Scientist: The target is a sequence from an Actinomycetes MFS transporter, possibly a single domain of it. The binder is a nanobody, numbered sequentially along its chain.

Target: MHWPAPVMVLDPSASTGPVLVTVEYRVPADHADAFTDAMEAVGRSRLRTGALRWDLFRDGSQPDTYLEVFAVAPWEEHERQHSGRLTGYDRSAEEKARSLLDPGHPFKVSHYLPARRNSG

Starting nanobody: EVQLVESGGGLVQTGDSLRLSCAASGSGFPILLAAWFRQAPGKQRELVARVSAIAPTKYADFAKVRFTISRDTAKQTVYLQMSSLRPEDTAVYYCAVIDIVGSYWGQGTQVTVSS

Backbone model:
Amino acid sequence: MHWPAPVMVLDPSASTGPVLVTVEYRVPADHADAFTDAMEAVGRSRLRTGALRWDLFRDGSQPDTYLEVFAVAPWEEHERQHSGRLTGYDRSAEEKARSLLDPGHPFKVSHYLPARRNSG
Amino acid sequence: EVQLVESGGGLVQTGDSLRLSCAASGSGFPILLAAWFRQAPGKQRELVARVSAIAPTKYADFAKVRFTISRDTAKQTVYLQMSSLRPEDTAVYYCAVIDIVGSYWGQGTQVTVSS
Repeated sequence: MHWPAPVMVLDPSASTGPVLVTVEYRVPADHADAFTDAMEAVGRSRLRTGALRWDLFRDGSQPDTYLEVFAVAPWEEHERQHSGRLTGYDRSAEEKARSLLDPGHPFKVSHYLPARRNSG
Repeated sequence: EVQLVESGGGLVQTGDSLRLSCAASGSGFPILLAAWFRQAPGKQRELVARVSAIAPTKYADFAKVRFTISRDTAKQTVYLQMSSLRPEDTAVYYCAVIDIVGSYWGQGTQVTVSS
């Protein structure tokens, strides 16, 4: 487990489309290159463990802010991938990235479900 | 849930030393990144020092000589040793911690340095 269990108001099991996960990071300028390098390993781990895509962006108006974005299959698959599968290698990659953040600005994880709820 | 409790603050005289402690409870994960911040009345919060599992320790200019940050991972505790205290060090001192699960702030401990 490499982030807190999400607080979900909507029933994610009713969704048939992917879940979009975003993680907002604040990174001190002197850690920017090391953070980007560490996040490449995180991205490879997410893709290897089931993410459909993965990207890392920098906020154009807040220069030390980064947004990690990845899509995973329906919520049940996402939950399985994260609740029971953290290996030493995967954990090491995330620990490195976390060690490079700005401790004054908590990172934030968000989960977005498909806007359309029918299972159709 | 992880909670951070700062302690060790108080009223001291110019030239005294204090050791601040920040104890993390509720998690079995190692502290990966920790820092002390301070905020004086009417001023913005500022970094005092940070320590990381992999990055070099960083100190604010005012802290480089007089303060030392450290961690005790067995106790899940972060320390700030402050020496040669001055009235301008008067502030609420806050601990911030990141582990693999989350980011946490303490509620703060007051340090008051009299002349």

Where is the site?

Colleague: It centers on the target's helical stretch from R91 to L100, rich in charged side chains, and the following loop through F107, with H31 nearby. All structures and changes in binding here are computed, and none has been checked experimentally.

Scientist: The first round changes the nanobody's L to I at position 32 and G to E at 102. What happens?

Colleague: That is a large predicted loss. L32 in CDR1 rests against the target's E95 and R98, while G102 in CDR3 grazes its F107. The variant has no reliable pose, so crowding by the glutamate is only a possibility.

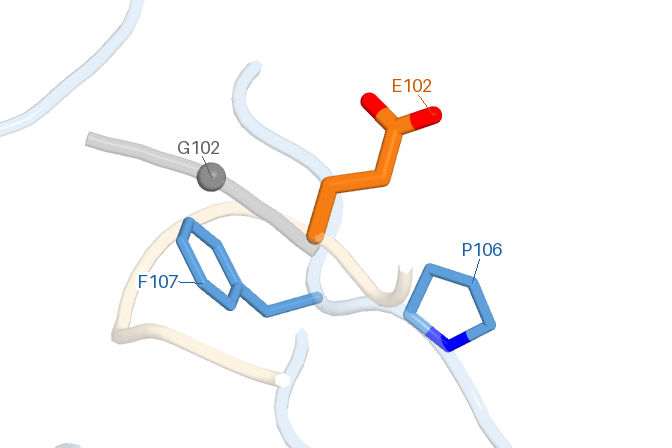
G to E at 102 on the parent's pose near target P106 and F107, with old side chains gray, new ones orange and target residues blue. In every panel, a dashed line is a polar contact in that particular model; some don't hold up in repeat predictions, and the text doesn't count them.

Scientist: What about A to S at 55 with A to W at 96?

Colleague: The pair is expected to hurt badly, and no convincing complex emerges. In the parent sequence, A55 in CDR2 touches target H31, and A96 in CDR3 touches target P103. Tryptophan may be too big for a space that alanine fits.

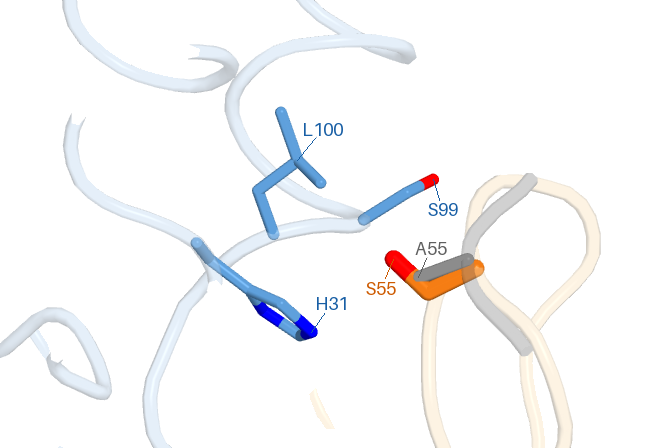
A to S at 55, overlaid on the parent's pose near target H31, S99 and L100.

Scientist: And F to L at 29 with L to E at 33?

Colleague: This variant is predicted to bind far more weakly, with its placement uncertain. In CDR1, F29 lies against target R91, and L33 covers target L101 and P103. Burying a charge on that nonpolar patch would plausibly be costly.

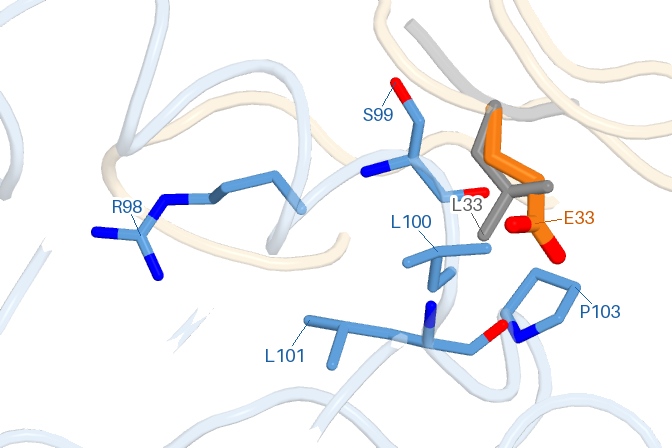
L to E at 33, overlaid on the parent's pose near target L101 and P103.

Scientist: How about A to V at 55 and I to L at 100?

Colleague: A predicted gain, so this becomes the parent sequence. V55 still touches target H31. In CDR3, L100 trades target E95 for R91, keeping contact with E94 and a backbone hydrogen bond to R98. Leucine may fit the hydrocarbon stems of these charged residues better. Yet the binder loses R50's salt bridge to D30, S52's hydrogen bond to S99 and I54's contact with target L100, so the contacts don't fully explain the result.

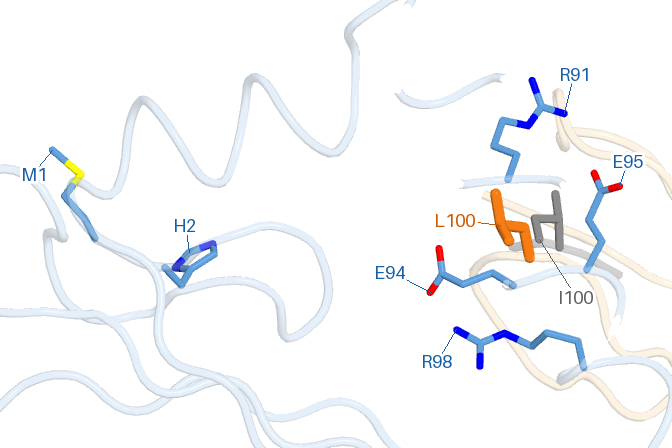
I to L at 100, with target R91, E94, E95 and R98.

Scientist: Next, L to S at 32 and I to Y at 54?

Colleague: Together they are predicted to improve binding, and both are kept. S32 retains target R98 but leaves E95, which Y54 in CDR2 now reaches alongside K96 and S99. The broad ring may cover the helix better. The binder's R50 also gains hydrogen bonds to the backbone of target S99 and L101, while its F29 leaves R91 and its V55 leaves H31.

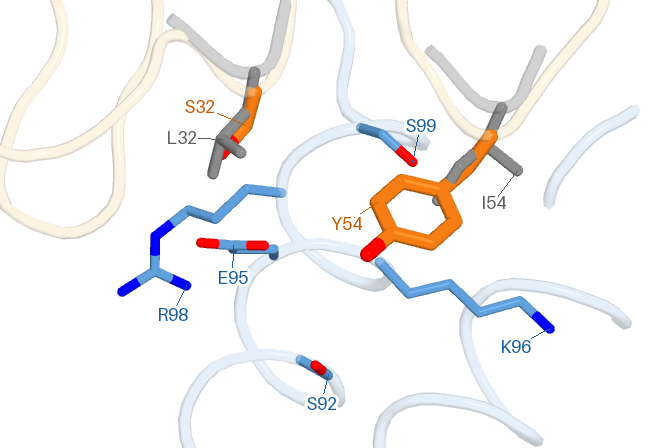
I to Y at 54 and L to S at 32, with target E95, K96, R98 and S99.

Scientist: Then Y to L at 54 with S to L at 103?

Colleague: That is expected to hurt severely, leaving no dependable pose. It removes the ring from the helix and replaces the CDR3 serine that touches target P106 and hydrogen-bonds to F107's backbone. Either substitution could be responsible.

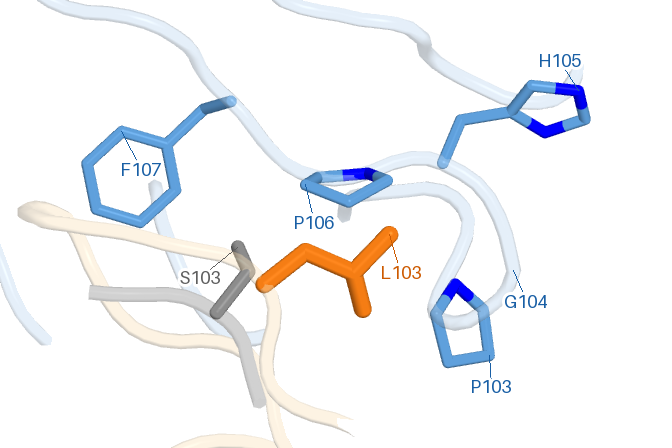
S to L at 103, overlaid on the parent's pose near target P106 and F107.

Scientist: What do K to E at 58 and V to Y at 101 do?

Colleague: They are predicted to impair binding. In CDR2, K58 only brushes target D30; E58 hydrogen-bonds to H31 but puts like charges close together. In CDR3, Y101 keeps valine's contacts with target W3 and P4, and adds packing and a hydrogen bond to H2's backbone. Repulsion may outweigh these additions.

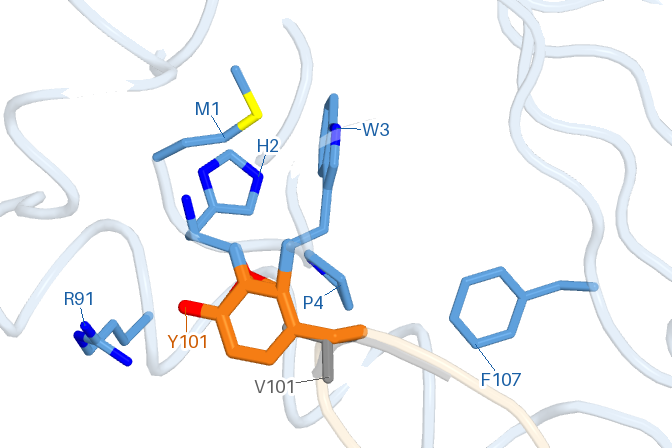
V to Y at 101, with target H2, W3 and P4.

Scientist: And A to K at 53 with D to N at 99?

Colleague: This version is predicted to bind more tightly and becomes the parent sequence. Position 53 in CDR2 has no stable target contact either way. In CDR3, N99 loses D99's backbone hydrogen bond to target R98 and only skims R98 and F107, while the binder's V101 leaves P4. The net charge becomes more positive, but the contacts offer no explanation.

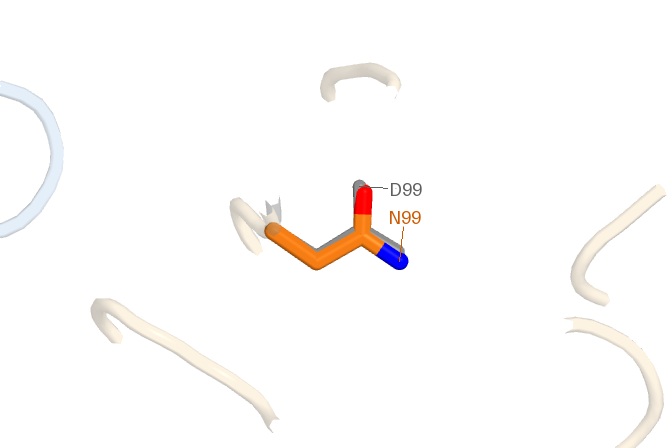
D to N at 99, with no target residue close enough to draw.

Scientist: What of Y to F at 54 and V to P at 101?

Colleague: A predicted loss. F54 still meets target E95, K96 and S99, and P101 grazes target F107 as valine does, but the binder's S52 comes away from S99. Tyrosine's hydroxyl may matter, or proline may constrain CDR3 awkwardly.

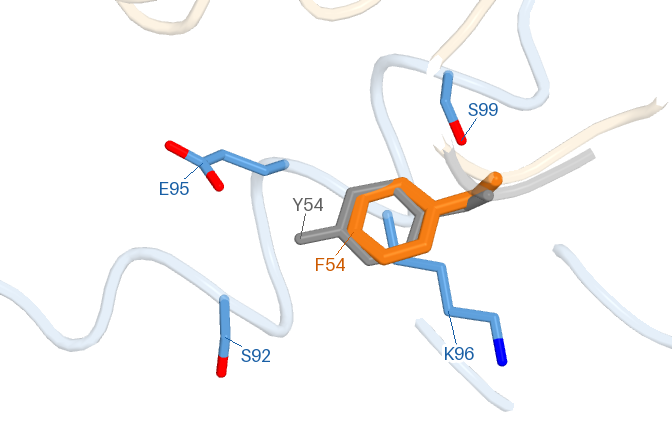
Y to F at 54, with target E95, K96 and S99.

Scientist: Suppose we change A to S at 35 and L to W at 100?

Colleague: The predicted loss is large, and no pose is trustworthy. The parent's A35 in CDR1 touches target P103, and its L100 now sits against target R91, E94 and E95. Serine adds polarity beside the proline, and tryptophan may not fit against the helix.

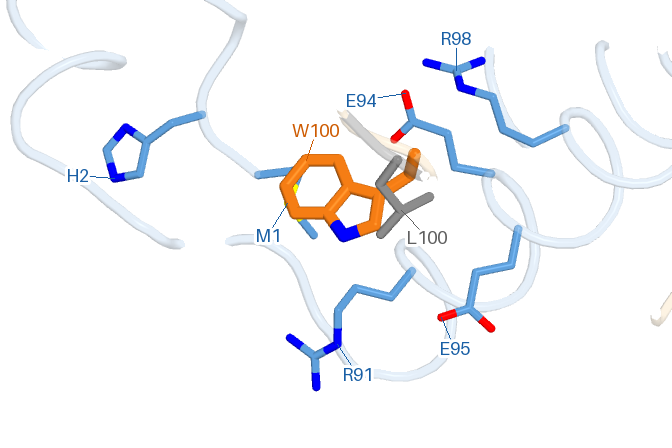
L to W at 100, overlaid on the parent's pose near target R91, E94 and E95.

Scientist: How do P to Y at 30 and Y to W at 54 fare?

Colleague: They are expected to hurt. Y30 in CDR1 gives up proline's faint contact with target E95, and W54 keeps K96 and S99 but also loses E95. The binder's S32 and S52 leave R98 and S99, although its V101 regains P4. A bigger ring seems not to guarantee better coverage.

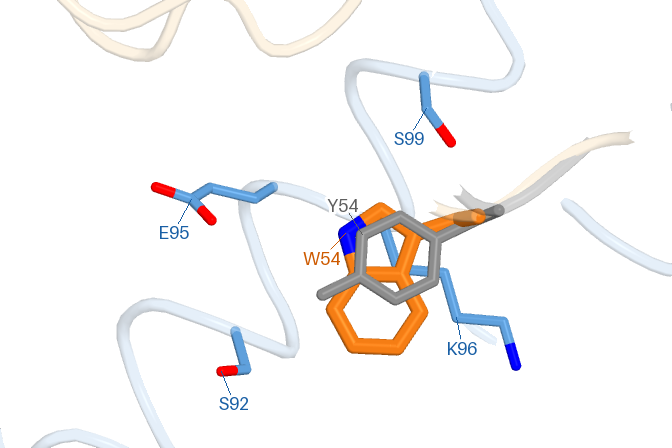
Y to W at 54, with target E95, K96 and S99.

Scientist: And S to D at 32 with V to S at 55?

Colleague: That variant is predicted to bind much more weakly, without a credible pose. Aspartate might pair with target R98, which S32 touches, but the acidic E95 is close too. Serine would shrink the nonpolar contact that V55 now makes with target S99 and L100. Both rounds with S55 do poorly, though neither isolates it.

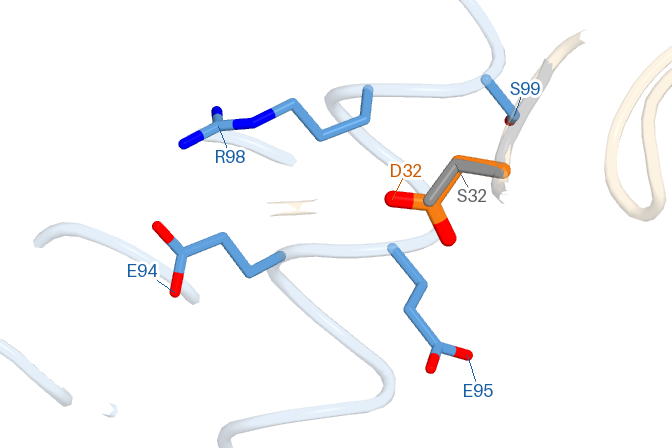
S to D at 32, overlaid on the parent's pose near target E94, E95 and R98.

Scientist: What about S to H at 32 and Y to V at 54?

Colleague: A large predicted loss. H32 keeps target R98 and adds E95 and a backbone hydrogen bond to S99, but V54 reaches only K96. The binder's L33, S52 and L100 lose target L101, S99 and E95, respectively. Histidine apparently cannot make up for the thinner packing.

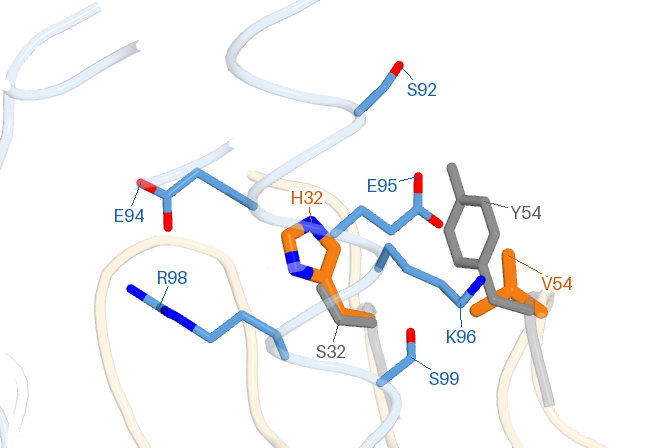
S to H at 32 and Y to V at 54, with target E95, K96, R98 and S99.

Scientist: Now L to W at 33 with A to D at 35?

Colleague: They are predicted to impair binding sharply, with no well-defined complex. Both parent residues touch target P103, and L33 also reaches S99 and L101. Extra bulk or a buried charge could disrupt this patch.

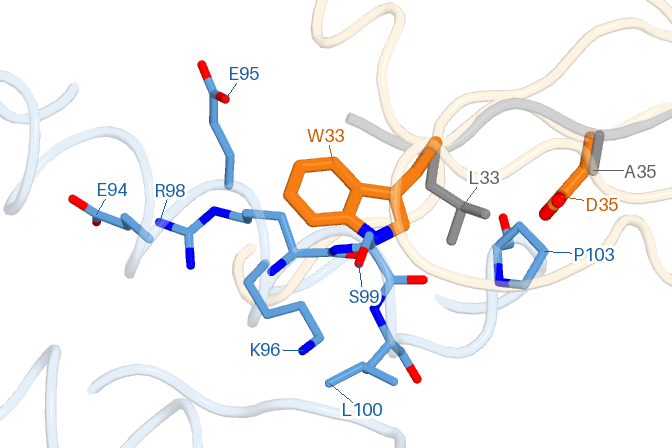
L to W at 33 and A to D at 35, overlaid on the parent's pose near target S99 and P103.

Scientist: And I to K at 98 with L to I at 100?

Colleague: These are expected to hurt greatly, and the pose is unresolved. I98 in CDR3 nestles against target R98, L101 and F107, where lysine would put a positive charge beside arginine and nonpolar groups. Isoleucine at 100 is tolerated in the starting design, so lysine is the likelier cause.

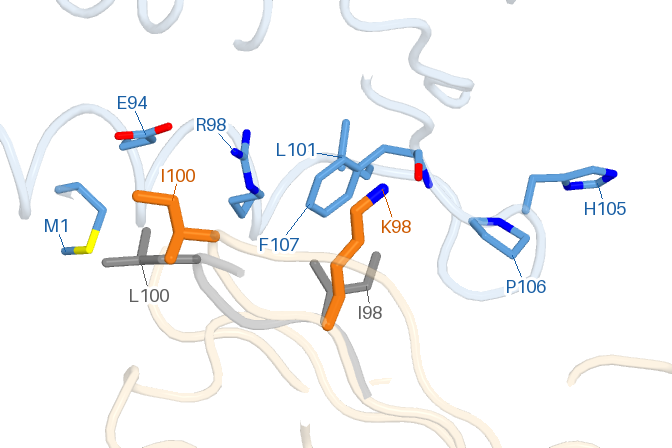
I to K at 98 and L to I at 100, overlaid on the parent's pose near target R98, L101 and F107.

Scientist: What about L to F at 100 and S to G at 103?

Colleague: The pair is predicted to impair binding. F100 keeps target E94 but trades R91 and E95 for M1 and L86, adding a backbone hydrogen bond to R98. G103 scarcely reaches target P106 and loses the hydrogen bond to F107. The binder's V101 regains P4, but those additions seem insufficient.

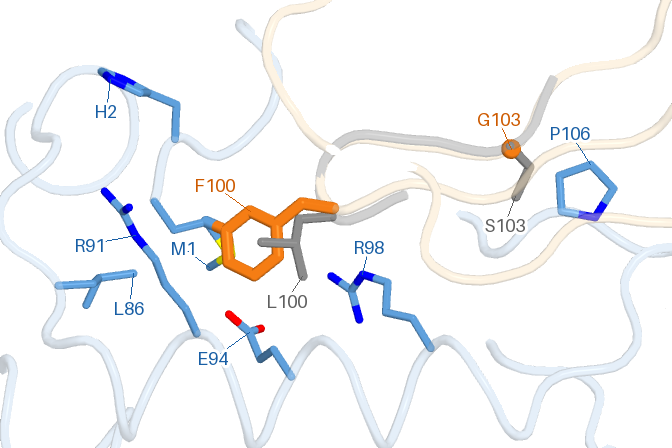
L to F at 100 and S to G at 103, with target M1, L86, E94 and P106.

Scientist: Which design comes out best?

Colleague: The one carrying S32, K53, Y54, V55, N99 and L100. It is predicted to bind far more tightly than the start, with moderate confidence in its interface.

Its sequence: EVQLVESGGGLVQTGDSLRLSCAASGSGFPISLAAWFRQAPGKQRELVARVSKYVPTKYADFAKVRFTISRDTAKQTVYLQMSSLRPEDTAVYYCAVINLVGSYWGQGTQVTVSS

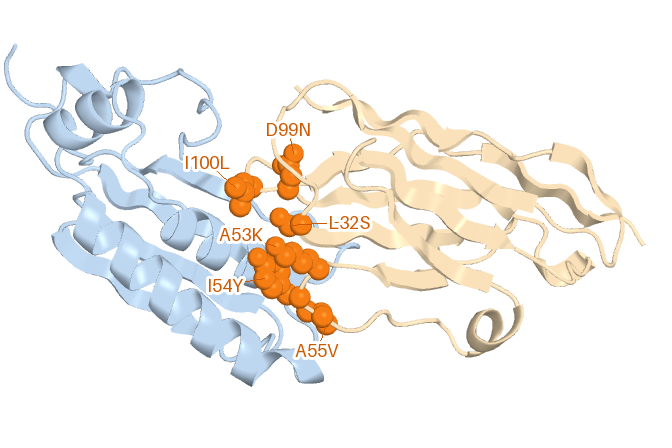
The final complex, with the target pale blue, the binder pale orange and side chains that differ from the start as orange spheres.

Scientist: So what does this target want from a binder?

Colleague: Along the helix, the predictions favor tyrosine at binder position 54, valine at 55 and leucine at 100, with a small serine at 32. Against the loop, they favor nonpolar L33 and I98 and small A35, supported by framework F37 and W105, while R50 and S103 hydrogen-bond to the target's backbone. They disfavor charges at 33, 35 and 98, large rings at 33, 96 and 100, and an acid near target D30. Since every round pairs substitutions, each individual preference remains an inference.